A valine stands out from a surface helix of acylphosphatase, next to a histidine, offering a small nonpolar knob for another protein to cover. The binder considered here is a helical minibinder of 86 residues.

Target sequence: MSFSGCSHLEARLSAKVFGEVQGVFFRAATVEEAVKLGVSGRVANADDGTVEVEAEGERDALESLLAWLHVGPPAARVEKVEFSWGACAGDFRGFHAEKTFGGRGPSP

Starting binder: SKEERRRIESLVVNNPKGALAWLKEQRRKAKDPEERSYLRIAISIIQMALKLGTPEEKRAFLEKHKRILYQLIKAYMERKAALEAE

This is the structural model for those sequences.
Amino acid sequence: MSFSGCSHLEARLSAKVFGEVQGVFFRAATVEEAVKLGVSGRVANADDGTVEVEAEGERDALESLLAWLHVGPPAARVEKVEFSWGACAGDFRGFHAEKTFGGRGPSP
Amino acid sequence: SKEERRRIESLVVNNPKGALAWLKEQRRKAKDPEERSYLRIAISIIQMALKLGTPEEKRAFLEKHKRILYQLIKAYMERKAALEAE
């Protein structure tokens, strides 16, 4: 079996979460939700106080993650989520919390 | 406006099943992917509330998230108005 990690049913979600969202375990909770949904990607705190998420997987699972990002963990207070959809590129293995974006994916 | 925001927030908190029914009907009619996305997100959040065990828990959840629900409904309405202006 050969694969790029993507099928025609898979997509990419990019999201930026605004509000009281840092220092509230948002990243850890996002990892838990993503693993439950079976999507790959990463979550990081950004310098502007937002949380940034990049995720790939089945569209329905990503839509569930997107809805969850509007709620967040109990300590969070989400004020807005900016999001966009793109093509799955196979950039991720698993779902991980990172301190910053900008690193390359987990594969060479 | 503040008055419109408070009205929509009150609707979702005090009549979440009615809000859900209205949102589902809007999504059934909508063809634009962006409209459909805002509506699906709002529907999902209200459904999370309705799965909670007691009326007090449902109300507390909706009170906590009423502003994001308002913003999603507003985004849908603005997108719809923009499409009709084209």

Every structure and every effect on binding described here is computed, not measured. The knob is the target's V71, and its neighbour is H70. The binder lays its third and fourth helices over them, reaching the adjoining loop and strands as well. Each trial makes one replacement in the baseline, the best binder so far.

Trial 1 changes I to M at position 41, and the design ranks lower. In the third helix, I41 rests against the target's L66, A67, H70 and F83. Methionine loses H70 while keeping the rest, suggesting that in these surroundings the flexible chain fits less well than branched isoleucine.

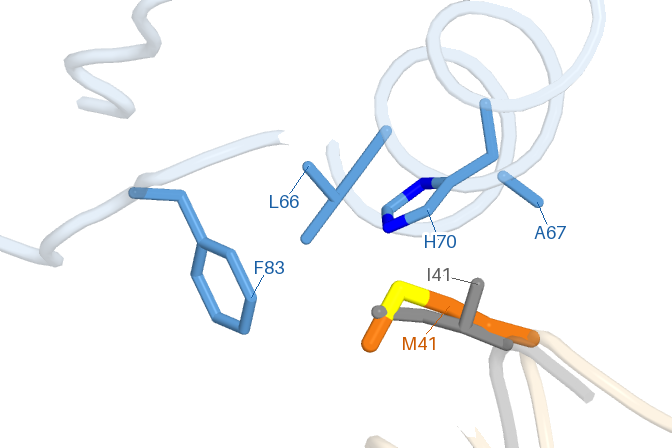
I to M at position 41, with the old side chain in gray, the new in orange, and target L66, A67, H70 and F83 in blue. Here and below, any dashes link polar atoms that lie close in one sampled model; a bond that most other predictions lack is treated as absent in the text.

In trial 2, F to S at position 61 comes out far behind in the prediction. The F61 ring reaches from the fourth helix to the target's V71, whereas serine makes no lasting contact. A small polar group probably leaves the valine poorly covered.

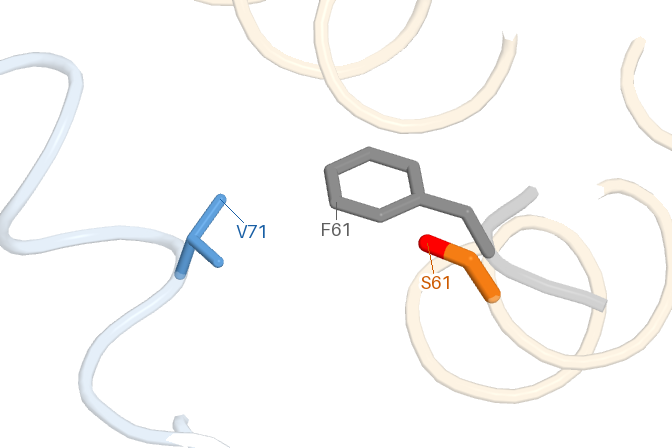
F to S at position 61, beside target V71.

Trial 3, R to F at position 40, ranks higher. From the third helix, R40 forms salt bridges with the target's D60 and E63 and lies against E63. Phenylalanine keeps only the packing. Exposed salt bridges may repay little of the cost of immobilizing and partly dehydrating arginine, though the contacts alone do not explain the gain. F40 enters the baseline.

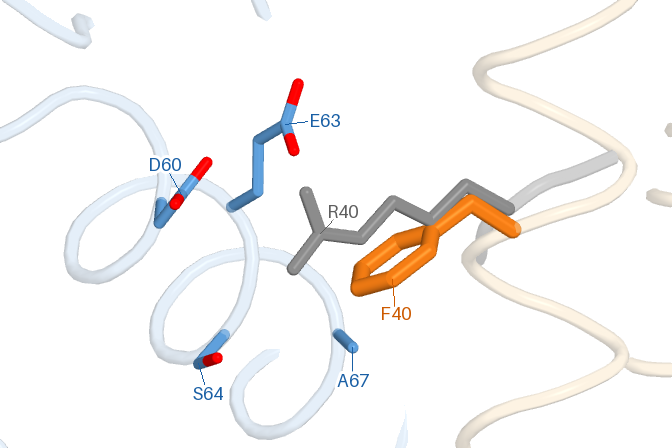
R to F at position 40, with target D60, E63, S64 and A67.

With M to L at position 48, trial 4 is much less likely to bind, by the model. In the baseline, M48 extends from the third helix to the target's A67 and V71; leucine only grazes V71. Both are nonpolar, so the loss likely reflects leucine's shorter reach.

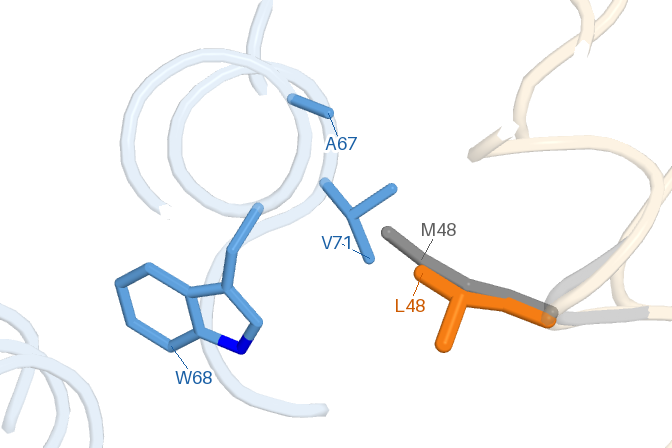
M to L at position 48, near target A67, W68 and V71.

Trial 5 changes I to Q at position 45 and ranks far lower. Either side chain in this third-helix position meets the target's V71, and glutamine adds a hydrogen bond to the backbone of target H70. That bond apparently fails to compensate for burying a polar amide beside the valine.

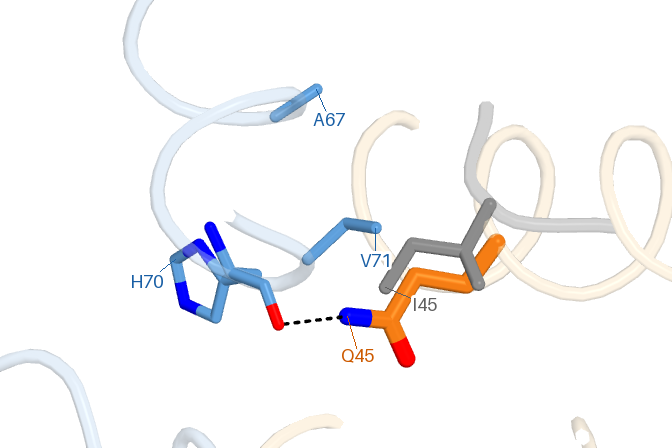
I to Q at position 45, with target A67, H70 and V71.

In trial 6, L to S at position 72 leaves the ranking about level. L72, in the fourth helix, leans on the target's H70, which serine scarcely reaches. Elsewhere, binder I41 loses target A67, binder R27 gains a salt bridge to target E63, and binder Q71 gains a hydrogen bond to the backbone of target E79. These shifts may cancel. The baseline keeps L72.

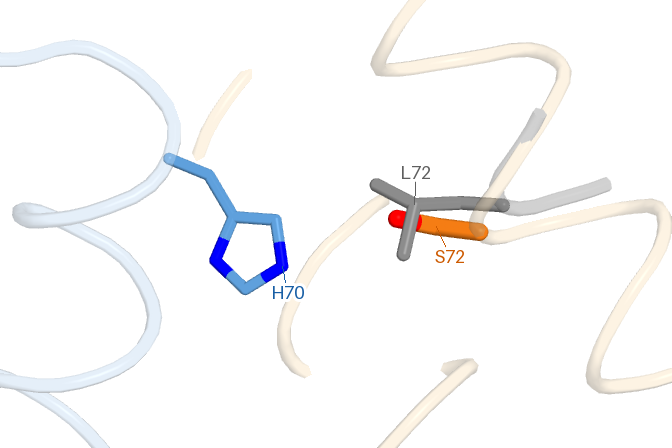
L to S at position 72, beside target H70.

Trial 7, F to N at position 40, comes out about even in the prediction. Packing against the target's E63 gives way to a hydrogen bond with it, and binder I45 picks up target H70. The ring thus seems dispensable, although F40 stays.

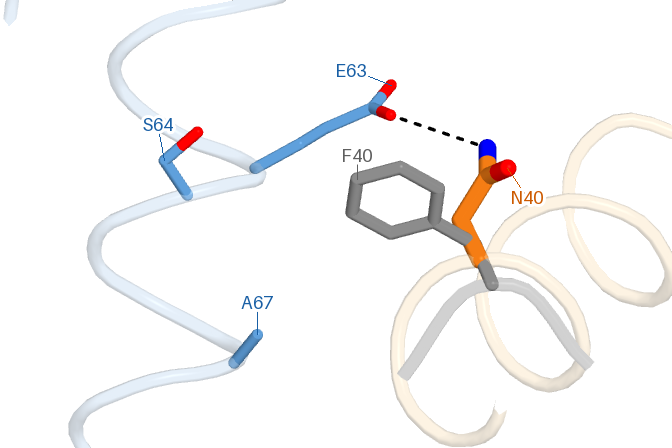
F to N at position 40, with target E63, S64 and A67.

R to E at position 5, in trial 8, is expected to make little difference. Neither side chain holds a contact with the target from this spot in the first helix, which probably explains why reversing the charge is tolerated. R5 remains.

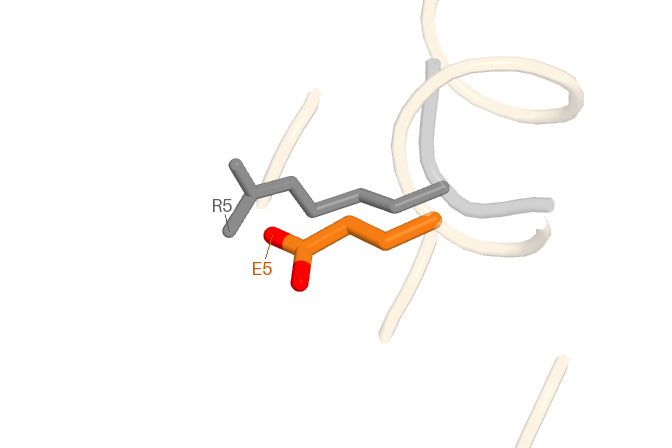
R to E at position 5, with no target residue near enough to draw.

Trial 9 changes I to F at position 41 and falls behind in the prediction. Like isoleucine, the ring meets the target's L66, A67, H70 and F83, and binder K64 gains a backbone hydrogen bond to target R77. The contacts leave the decline unexplained; a rigid ring may fit the space awkwardly.

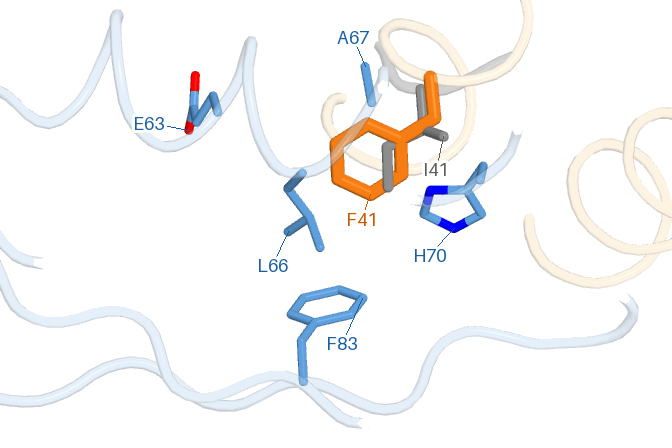
I to F at position 41, among target E63, L66, A67, H70 and F83.

In trial 10, F to T at position 40 ranks alongside the baseline and is not kept. Threonine merely brushes the target's E63, where the ring had rested, while binder I45 gains target H70. Since phenylalanine, asparagine and threonine fare alike, the gain in trial 3 plausibly comes from removing arginine.

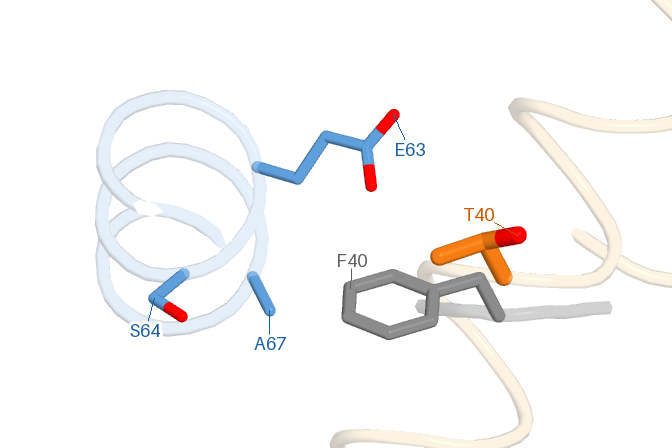
F to T at position 40, near target E63, S64 and A67.

Trial 11, S to W at position 44, is about as likely to bind as the baseline, by the model. S44, in the third helix, hardly reaches the target's A67, whereas tryptophan lies against both A67 and W68. The added contact brings no evident benefit, and serine stays.

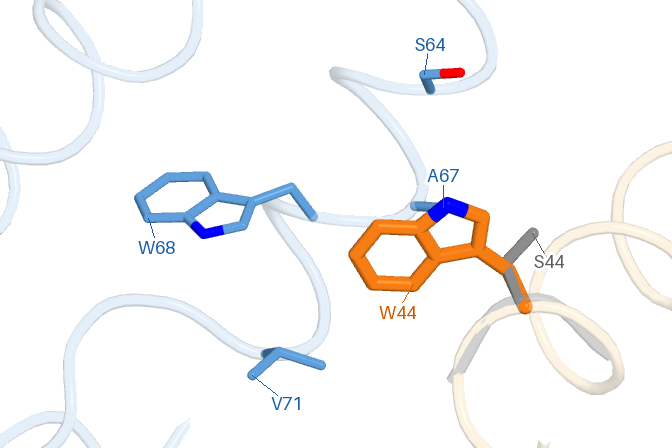
S to W at position 44, with target S64, A67, W68 and V71.

K to L at position 64, in trial 12, is expected to hurt. From the fourth helix, K64 donates hydrogen bonds to the backbone of the target's loop at P74 and A76. Leucine's side chain has no donor and settles against target R77 instead, apparently a poor exchange.

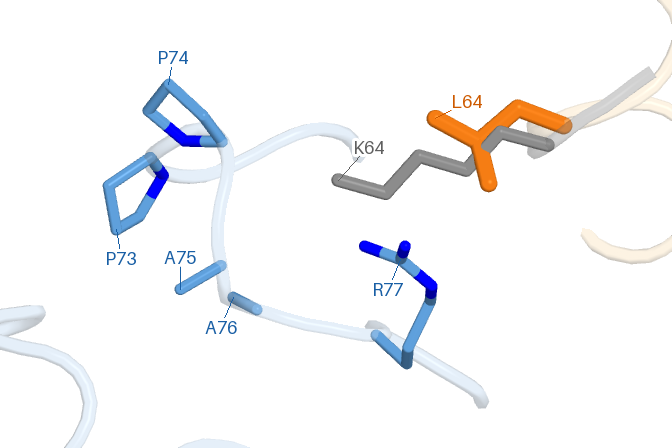
K to L at position 64, beside target P73, P74, A75, A76 and R77.

Trial 13 changes S to L at position 37 and comes out ahead in the prediction. S37, in the third helix, only skims the target's F83. Leucine reaches E63 and L66 on the target's helix and F83 and W85 on its strand, while binder I41 gives up F83. Filling this largely nonpolar space is the likely benefit. L37 joins F40 in the baseline.

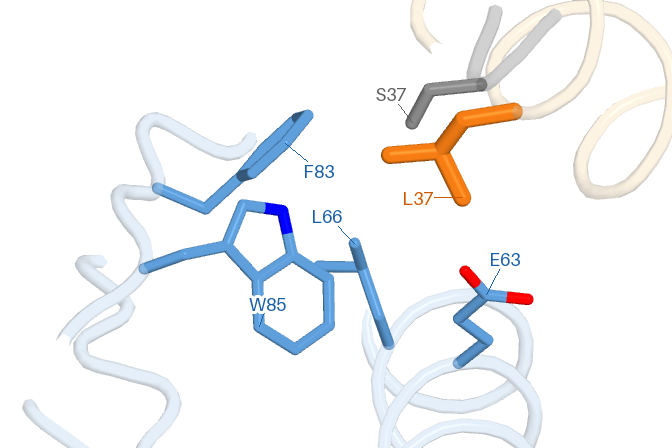
S to L at position 37, among target E63, L66, F83 and W85.

Trial 14 repeats I to M at position 41, and this time the ranking holds about steady. I41 now touches the target's L66, A67 and H70; methionine keeps these and adds F83. Binder M48 also gains target W68, and binder I68 gains target E79. Unlike in trial 1, the H70 contact survives, suggesting that a replacement's effect depends on its neighbours. I41 is retained.

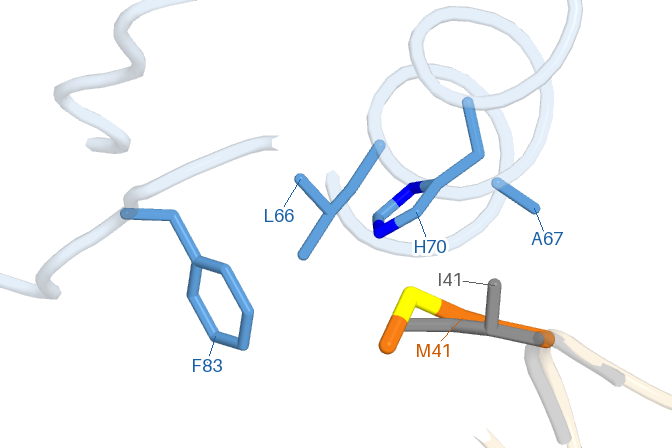
I to M at position 41, with target L66, A67, H70 and F83.

In trial 15, I to F at position 68 ranks far lower. I68, in the fourth helix, sits against the target's H70 and V78. Phenylalanine lies along the target's strand at V78, E79 and K80, and both it and binder L72 lose H70. The ring may be too bulky to sit beside the histidine.

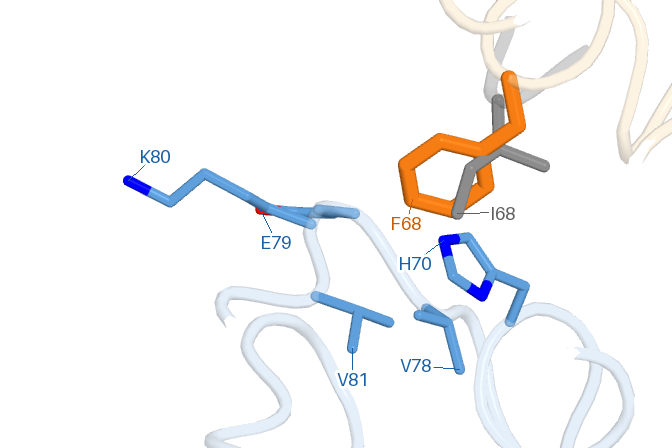
I to F at position 68, near target H70, V78, E79, K80 and V81.

Trial 16, I to V at position 68, roughly ties with the baseline in the prediction. Valine trades the target's V78 for E79 but holds on to H70, so a compact branched side chain appears sufficient. The baseline keeps I68.

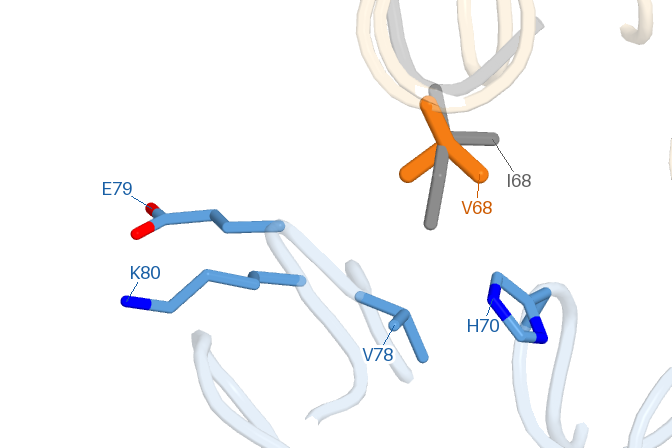
I to V at position 68, with target H70, V78, E79 and K80.

With Q to H at position 71, trial 17 ranks about the same. Q71, in the fourth helix, makes only glancing contact with the target's E79 and K80, and histidine makes none that persists. There seems to be little to lose at this edge, and glutamine remains.

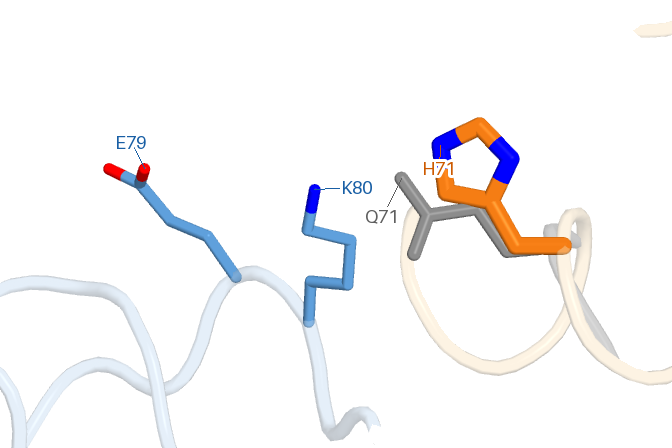
Q to H at position 71, near target E79 and K80.

In trial 18, I to A at position 68 is expected to hurt greatly. Isoleucine's packing against the target's H70 and V78 dwindles to faint contact with these and E79, although binder I45 gains target H70. Taken with phenylalanine and valine, alanine suggests that this position needs a side chain sized to sit firmly on the histidine.

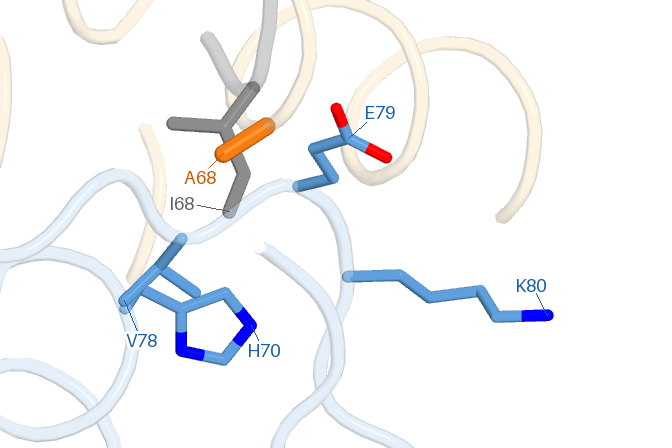
I to A at position 68, with target H70, V78, E79 and K80.

The best design overall is that of trial 13, combining R to F at position 40 with S to L at position 37. It ranks far higher than the start, and its interface is predicted with confidence.

Final binder: SKEERRRIESLVVNNPKGALAWLKEQRRKAKDPEERLYLFIAISIIQMALKLGTPEEKRAFLEKHKRILYQLIKAYMERKAALEAE

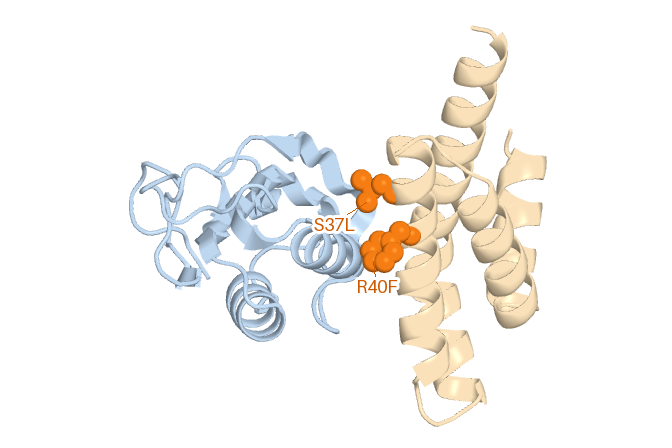
The whole final complex, with the target pale blue, the binder pale orange, and the binder's changed side chains, L37 and F40, as orange spheres.

The predictions favor a binder that covers the target's V71 and H70 with closely fitted nonpolar side chains. Around V71, this means an aromatic ring at binder position 61, methionine's reach at 48 and isoleucine at 45. Against H70, it means isoleucine or valine at binder position 68 and isoleucine at 41, where methionine keeps pace only in the design carrying L37 and F40. Leucine at 37 extends the interface toward the target's L66, F83 and W85, while lysine at 64 supplies hydrogen bonds to the target's loop. Binder position 40 accepts phenylalanine, asparagine or threonine, and the replacements tried at 5, 44, 71 and 72 matter little.

The predictions disfavor shortening the binder's reach at 48 or 61, placing a polar amide at 45, or removing the donor at 64. They also weigh against phenylalanine at 41 or 68, alanine at 68, and arginine at 40, despite its salt bridges.